User: The target is a type II toxin-antitoxin system MqsR family toxin from Planococcaceae.

Target sequence, possibly a single domain: MEEDEKVVALNKFQMMIRSGKRYFVRRNRNGVSHIQQLADLGITNIEEAWEIILELEVGHCVGGPQYDWDDRSLGRVVWIYKVEVNEIITYIKLKDEELIRGCVCISFHEDQP

Starting nanobody, numbered sequentially along the chain: QVQLVESGGGLVQAGGSLRLSCAASRRTSVGLIIAWFRQAPGKEREFVAKITWNLGRTTYGDSVKGRFTISRDNAEYLVYLQMDSLKPEDTAVYYCAARSPVRSGNDESEFQYWGQGTQVTVSS

Structure prediction before any mutation:
Amino acid sequence: MEEDEKVVALNKFQMMIRSGKRYFVRRNRNGVSHIQQLADLGITNIEEAWEIILELEVGHCVGGPQYDWDDRSLGRVVWIYKVEVNEIITYIKLKDEELIRGCVCISFHEDQP
Amino acid sequence: QVQLVESGGGLVQAGGSLRLSCAASRRTSVGLIIAWFRQAPGKEREFVAKITWNLGRTTYGDSVKGRFTISRDNAEYLVYLQMDSLKPEDTAVYYCAARSPVRSGNDESEFQYWGQGTQVTVSS
Repeated sequence: MEEDEKVVALNKFQMMIRSGKRYFVRRNRNGVSHIQQLADLGITNIEEAWEIILELEVGHCVGGPQYDWDDRSLGRVVWIYKVEVNEIITYIKLKDEELIRGCVCISFHEDQP
Repeated sequence: QVQLVESGGGLVQAGGSLRLSCAASRRTSVGLIIAWFRQAPGKEREFVAKITWNLGRTTYGDSVKGRFTISRDNAEYLVYLQMDSLKPEDTAVYYCAARSPVRSGNDESEFQYWGQGTQVTVSS
């Protein structure tokens, strides 16, 4: 049951990404730009980040479903993944905004600064 | 689809040097991990060296450390294997291979794309 939910969520995210319904949040973290956060992982642009998300597997899921505190009333859920990217453990947080922005990538950075 | 083409193989005397090249297609939008493997007659395919394309990080098999150097030319989409102090034991077909940055390890089963191989023969 729980494993089925993880499979459904990941498939839904990846389908939304493939259809172009995707949005990458450009947020600084501890004074580090989103571009630099990706560059530290060897990722040169946001399109490469989406391609990495398309390669996630259910076994990479380490958290969720969780509600974003801002979206609780809308039933939107957040899922957290950890995966090696260029042999660096990487933290990825995705939010399901199917009816608006599609798959929203909230976080994509090295797991520990 | 990534296409890999090796070149630079040949016959060389022990103690000599040879440089292999791997041309990788520029159609992928995601940086890859590029590796060299080799297979001597009657042996299993062996990991030789790898490089992360975007970060330039390198890893070497124990049997070639200190003698072989992997490097890249981003502008030309080329990966090189510089082989110095060659030994007859280095005789093998050398393969260029590539895997997604999200796969792990040095096992051949983790590599998704393979070249056809180039023969290196080291005479005594």

Model: All structures and binding effects described here are computed predictions, not measurements.

User: What happens with Ser29 to His and Asn54 to Glu in the binder?

Model: Ser29 in CDR1 has no stable contact, while Asn54 in CDR2 rests on the target's Gly42 and hydrogen bonds to its backbone. The mutant is predicted to destabilize the complex. His29 finds no partner, and Glu54 loses the hydrogen bond. An added acid may also be unwelcome near the target's Glu48.

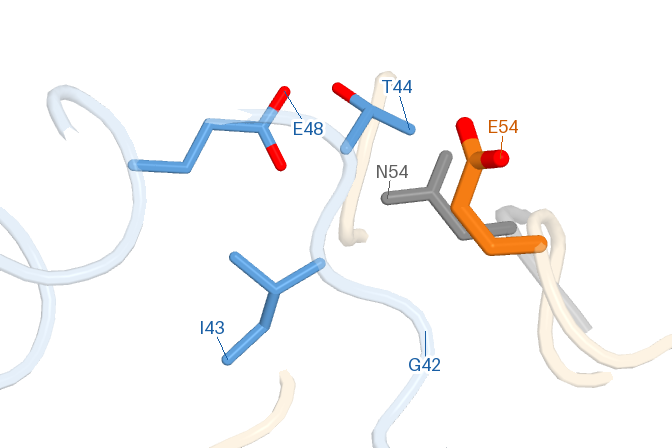
Asn54 to Glu, with the old side chain gray, the new one orange, and target residues including Gly42 and Glu48 blue. The close-ups each come from a single predicted structure, whose polar contacts are dashed; the text counts only contacts that most of the models share.

User: How about Lys50 to Arg with Ser104 to Gly?

Model: Lys50 in CDR2 forms a salt bridge with the target's Glu87, and Ser104 in CDR3 grazes its Glu84. The pair is predicted to be damaging. No reliable binding arrangement emerges, so contacts cannot explain why.

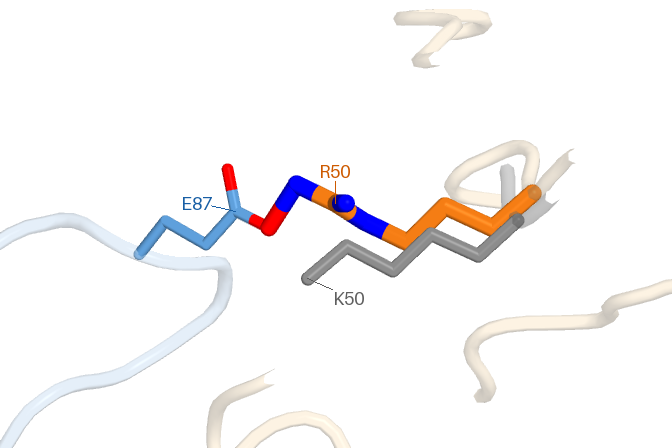
Lys50 to Arg beside the target's Glu87.

User: And Gly105 to Ala?

Model: This CDR3 glycine only brushes the target's Glu87. Alanine is predicted to stabilize the complex and joins the best design so far. It lies against the target's Glu57, Gly59 and His60, with backbone hydrogen bonds to Glu57 and His60. The binder's Ile33 and Lys50 now press on Glu87, and Arg99 pairs with Glu84. The methyl group probably steadies the loop in a better-fitting shape.

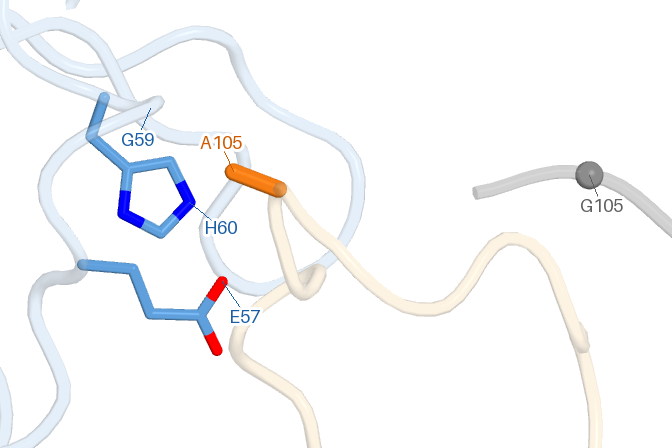
Gly105 to Ala by the target's Glu57, Gly59 and His60, with the old binder overlaid on the new pose.

User: What does Asn54 to Arg do?

Model: It replaces the side chain bonded to the backbone of the target's Gly42. Here it is predicted to be strongly damaging. Arg54 still touches Gly42 and forms a salt bridge with the target's Glu48, and the binder's Ser29 bonds to Glu51. However, the Gly42 hydrogen bond and Lys50's packing on Glu87 disappear, perhaps outweighing those gains.

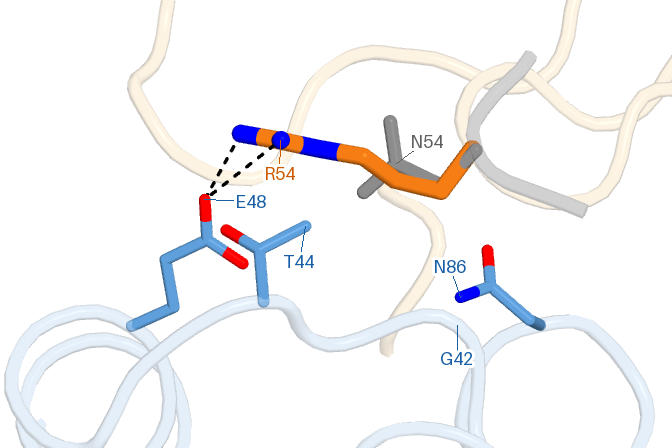
Asn54 to Arg near the target's Gly42 and Glu48.

User: What about Gly31 to Thr with Val102 to Tyr?

Model: Gly31 in CDR1 skims the target's Asn86, and Val102 in CDR3 sits against its helical Ile52 and Glu55. These changes are predicted to destabilize the complex severely, leaving no trustworthy pose. Both add bulk, so crowding is plausible.

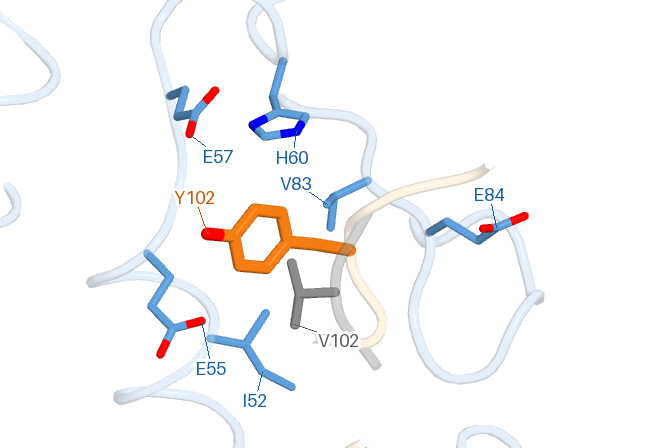
Val102 to Tyr among target residues including Ile52, Glu55 and His60.

User: Suppose Thr52 goes to His and Ser104 to His?

Model: Thr52 in CDR2 lightly touches the target's Asn86 and Glu87, and Ser104 now hydrogen bonds to its Glu57. The combination is predicted to be damaging. His52 contacts both loop residues and bonds to Asn86, but His104 gives up the Glu57 bond. The binder also loses Lys50's packing on Glu87, Leu55's on Leu41 and Arg99's bridge to Glu84, suggesting that the rings shift the fit.

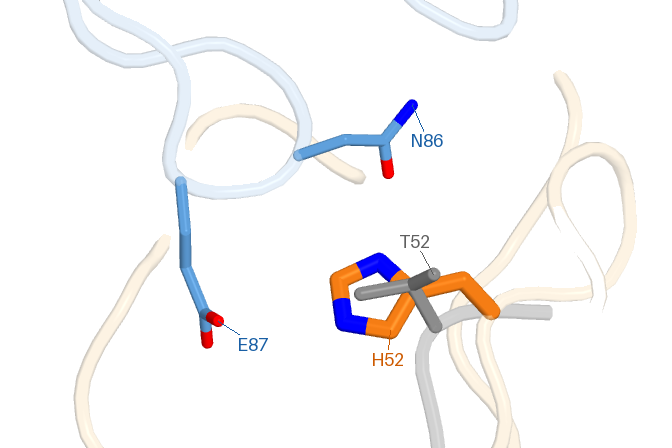
Thr52 to His beside the target's Asn86 and Glu87.

User: How do Pro101 to Asn and Asn106 to Gln fare?

Model: Both are in CDR3. Pro101 leans on the target's Asn86 and bonds to it backbone to backbone, while Asn106 hydrogen bonds to its Glu57. Substantial destabilization is predicted. The pose is too uncertain to show which change matters.

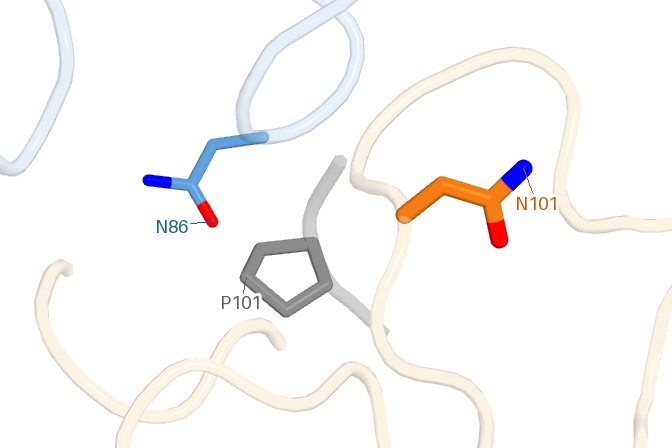
Pro101 to Asn by the target's Asn86, with the mutant overlaid on the earlier pose.

User: And Asn106 to Lys?

Model: Asn106 holds the target's Glu57 through side-chain and backbone hydrogen bonds. Lysine is predicted to be tolerated, with no clear gain, and is not kept. It hardly reaches Glu57, and Lys50's packing and Arg99's Glu84 bridge lapse. Its positive charge may compensate on this acidic surface.

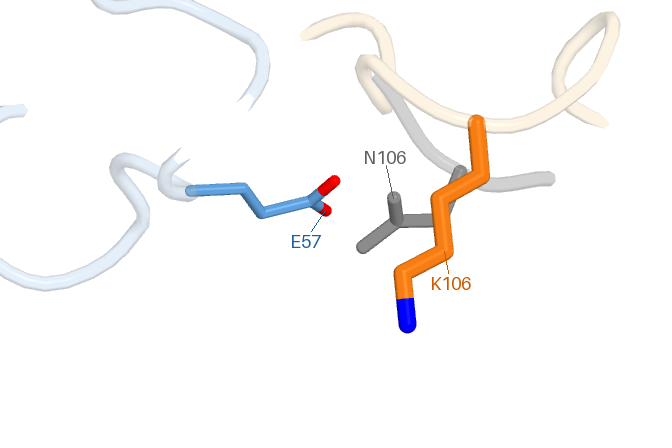
Asn106 to Lys near the target's Glu57.

User: What comes of Leu55 to Gln?

Model: This CDR2 leucine nestles against the target's Leu41, Gly42 and Asn86. Glutamine is predicted to be highly damaging, and no dependable pose results. The spot probably needs a nonpolar side chain, since burying an amide without partners is costly.

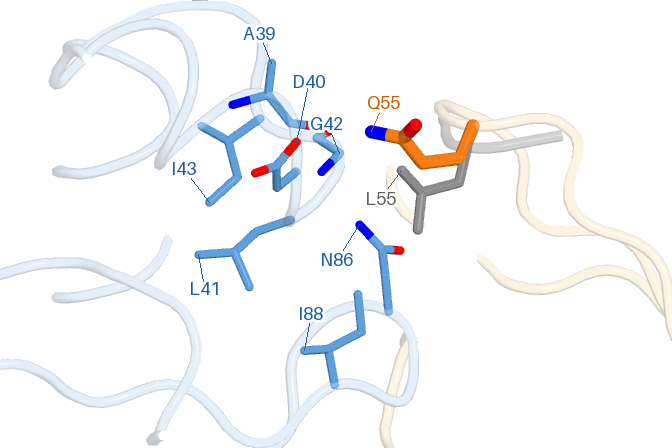
Leu55 to Gln near the target's Leu41, Gly42 and Asn86, with the mutant overlaid on the earlier pose.

User: What about Thr52 to Val with Pro101 to Ala?

Model: Thr52 grazes the target's Asn86 and Glu87, and Pro101 has its packing and backbone bond with Asn86. Together the changes are predicted to be advantageous, and both enter the best design so far. Val52 fits closely against Asn86 and Glu87, while Ala101 preserves proline's contacts. The binder's Val30 gains Glu51 and Glu55, although Lys50, Leu55 and Val102 each lose some packing. Swapping a hydroxyl for a methyl may suit position 52, but neither change is tested alone.

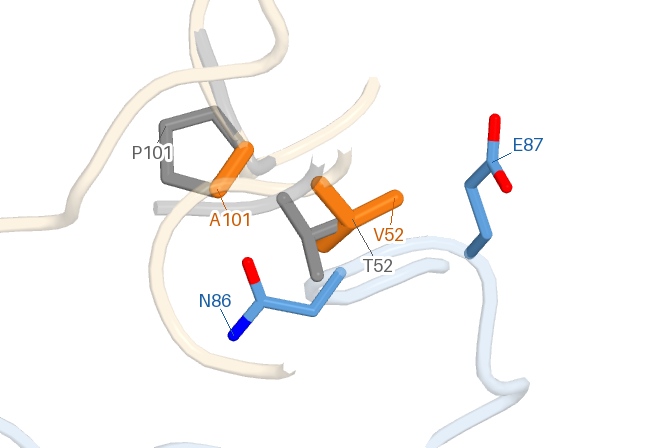
Pro101 to Ala and Thr52 to Val around the target's Asn86 and Glu87.

User: And Arg103 to Val with Ser104 to Lys?

Model: Arg103 in CDR3 packs and forms a salt bridge with Glu84 on a target strand, and its backbone bonds to Glu84 and His60. Ser104 bonds to the target's Glu57. This mutant is predicted to destabilize the complex. Val103 retains the backbone bonds and packing, but Lys104 merely rests on Glu57. Glu84 loses its bridges to both Arg103 and Arg99, a likely part of the cost.

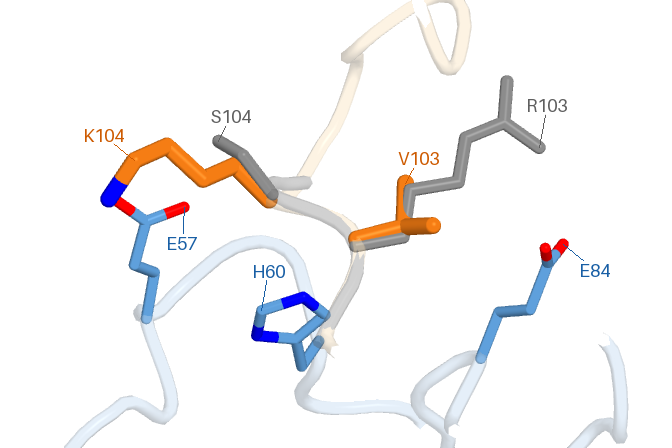
Arg103 to Val and Ser104 to Lys by the target's Glu57, His60 and Glu84.

User: What if Ile33 and Val52 both go to Pro?

Model: Ile33 in CDR1 touches the target's Glu87, and Val52 touches its Asn86 and Glu87. The prolines are predicted to be very damaging, with no credible pose. Proline lacks a backbone NH and may distort the binder here.

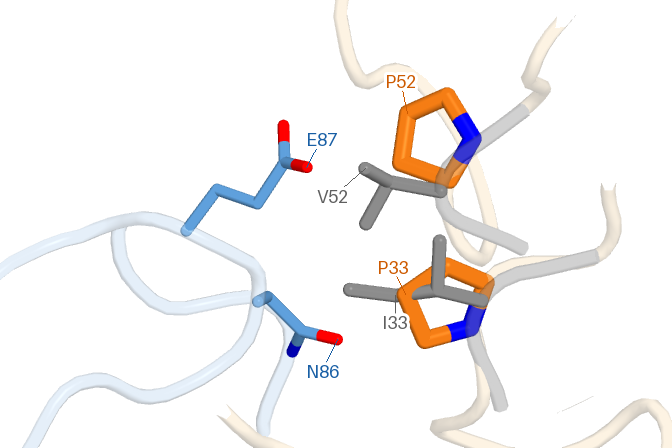
Val52 to Pro and Ile33 to Pro by the target's Asn86 and Glu87, with the mutant overlaid on the earlier pose.

User: How about Val30 to Pro with Arg103 to Tyr?

Model: Val30 in CDR1 lies along the target's helix at Glu51, Ile52 and Glu55, while Arg103 engages Glu84 and His60. The complex is predicted to be greatly destabilized. Pro30 keeps only Ile52, and Tyr103 keeps the backbone bonds but not the salt bridge. Despite new contacts from the binder's Ser29 and Val102, Ala105 loses much of its hold, suggesting that CDR3 is displaced.

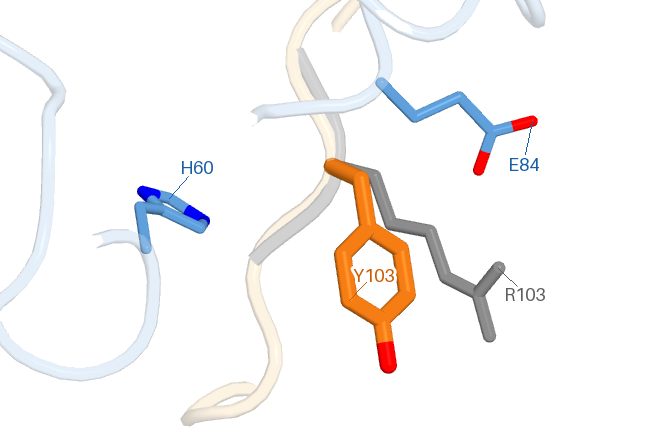
Arg103 to Tyr beside the target's His60 and Glu84.

User: And Lys50 to Leu?

Model: Lys50 supplies a salt bridge to the target's Glu87. Leucine is predicted to be damaging. It scarcely contacts Glu87, and the lost charge pairing is the likely cause.

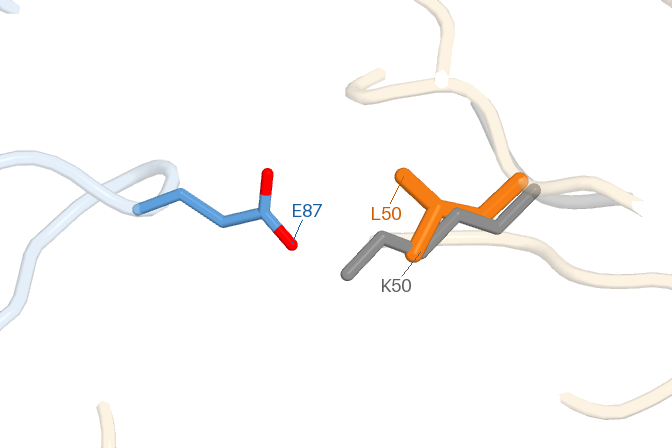
Lys50 to Leu near the target's Glu87.

User: What follows from Val30 to Asn with Leu55 to Pro?

Model: Val30 covers the target's Glu51, Ile52 and Glu55, and Leu55 meets its Gly42 and Asn86. A large destabilization is predicted. Asn30 only skims Glu48 and Glu51, and Pro55 keeps just Gly42. The binder's Asn54 leaves Gly42 and Ala101 stops packing on Asn86, though Lys50 and Val102 regain contacts. Losing two nonpolar supports probably loosens the interface.

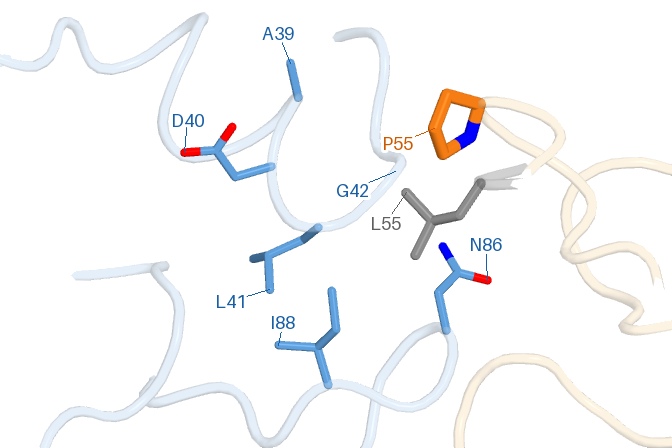
Leu55 to Pro near the target's Leu41, Gly42 and Asn86.

User: And Asn54 to Asp with Arg99 to Tyr?

Model: Asn54 bonds to the target's Gly42, and Arg99 in CDR3 bridges its Glu84 and Glu87. The mutant is predicted to be severely damaging, and its placement is unresolved. Both changes make the binder more negative, which probably suits this acidic face poorly.

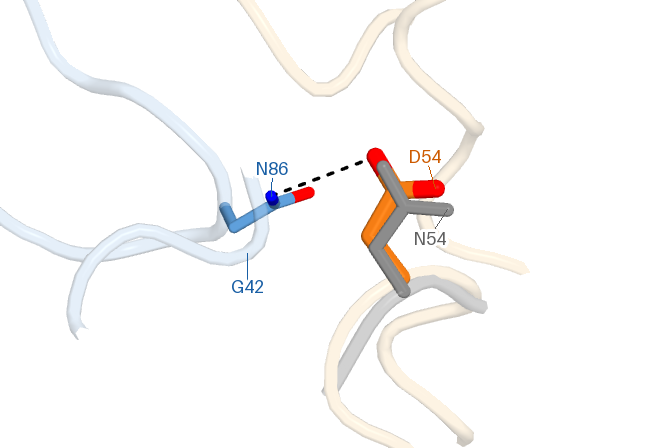
Asn54 to Asp near the target's Gly42 and Asn86.

User: What about Asn54 to Arg with Asp107 to Pro?

Model: Asn54 has its packing and hydrogen bond at the target's Gly42, while Asp107 in CDR3 has no lasting contact. The pair is predicted to stabilize the complex, and both join the best design so far. This time Arg54 keeps the Gly42 bond while bridging to the target's Glu48. The binder's Val102 regains Glu55, and Val30 lets go of Glu51 and Glu55. Pro107 makes no steady contact, but removes an acid and may stiffen the loop. Since Arg54 fared badly before, its value seems to depend on Pro107, on Val52 and Ala101, or on both.

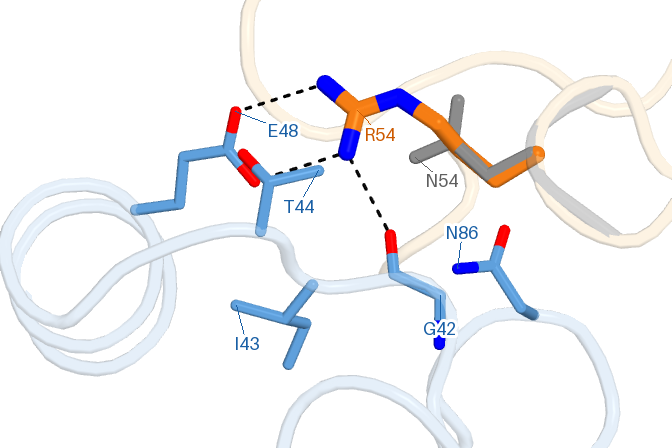
Asn54 to Arg among target residues including Gly42, Glu48 and Asn86.

User: And Val52 to Ile?

Model: Val52 sits against the target's Asn86 and Glu87. Isoleucine is predicted to be tolerated, leaving stability about the same. It touches the same residues, so the extra carbon apparently adds little, and valine stays.

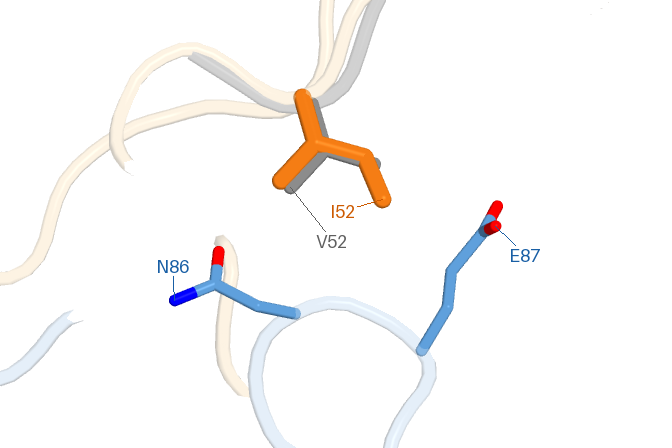
Val52 to Ile beside the target's Asn86 and Glu87.

User: Which design is best overall, and what does this target want?

Model: The best carries Thr52 to Val, Asn54 to Arg, Pro101 to Ala, Gly105 to Ala and Asp107 to Pro. It is predicted to form a far more stable complex than the starting nanobody, with a confidently modelled interface.

Its sequence: QVQLVESGGGLVQAGGSLRLSCAASRRTSVGLIIAWFRQAPGKEREFVAKIVWRLGRTTYGDSVKGRFTISRDNAEYLVYLQMDSLKPEDTAVYYCAARSAVRSANPESEFQYWGQGTQVTVSS

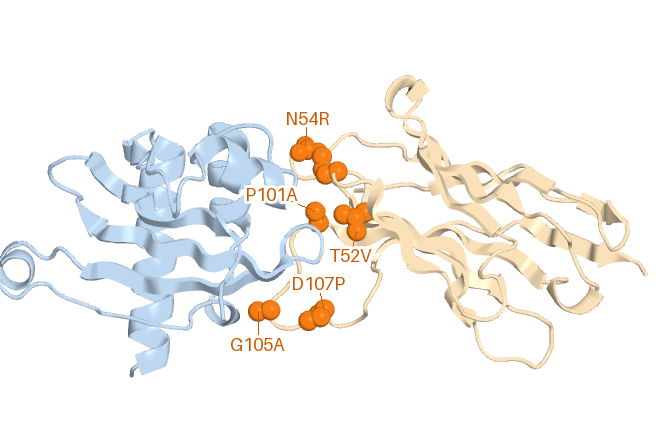
The whole final complex, with the target pale blue, the binder pale orange and the changed side chains as orange spheres.

The predictions favor positive side chains facing the target's glutamates: the binder's Lys50 and Arg57 at Glu87, Arg99 and Arg103 at Glu84, and Arg54 at Glu48, in a setting that preserves its Gly42 hydrogen bond.

They also favor nonpolar packing, with the binder's Val or Ile at 52 against Asn86 and Glu87, Leu55 against Gly42 and Asn86, and Val30 and Val102 on the helix around the target's Ile52. Small CDR3 residues complete the fit: Ala101 bonds to the target's Asn86, Ser104 to Glu57, and Ala105 to Glu57 and His60.

They disfavor removing the binder's charge at 50 or placing glutamine at 55. On weaker evidence from paired changes, they also argue against acids at 54, losing the arginines at 99 or 103, bulky residues at 102 or 104, and prolines at the contact positions 30, 33, 52 and 55.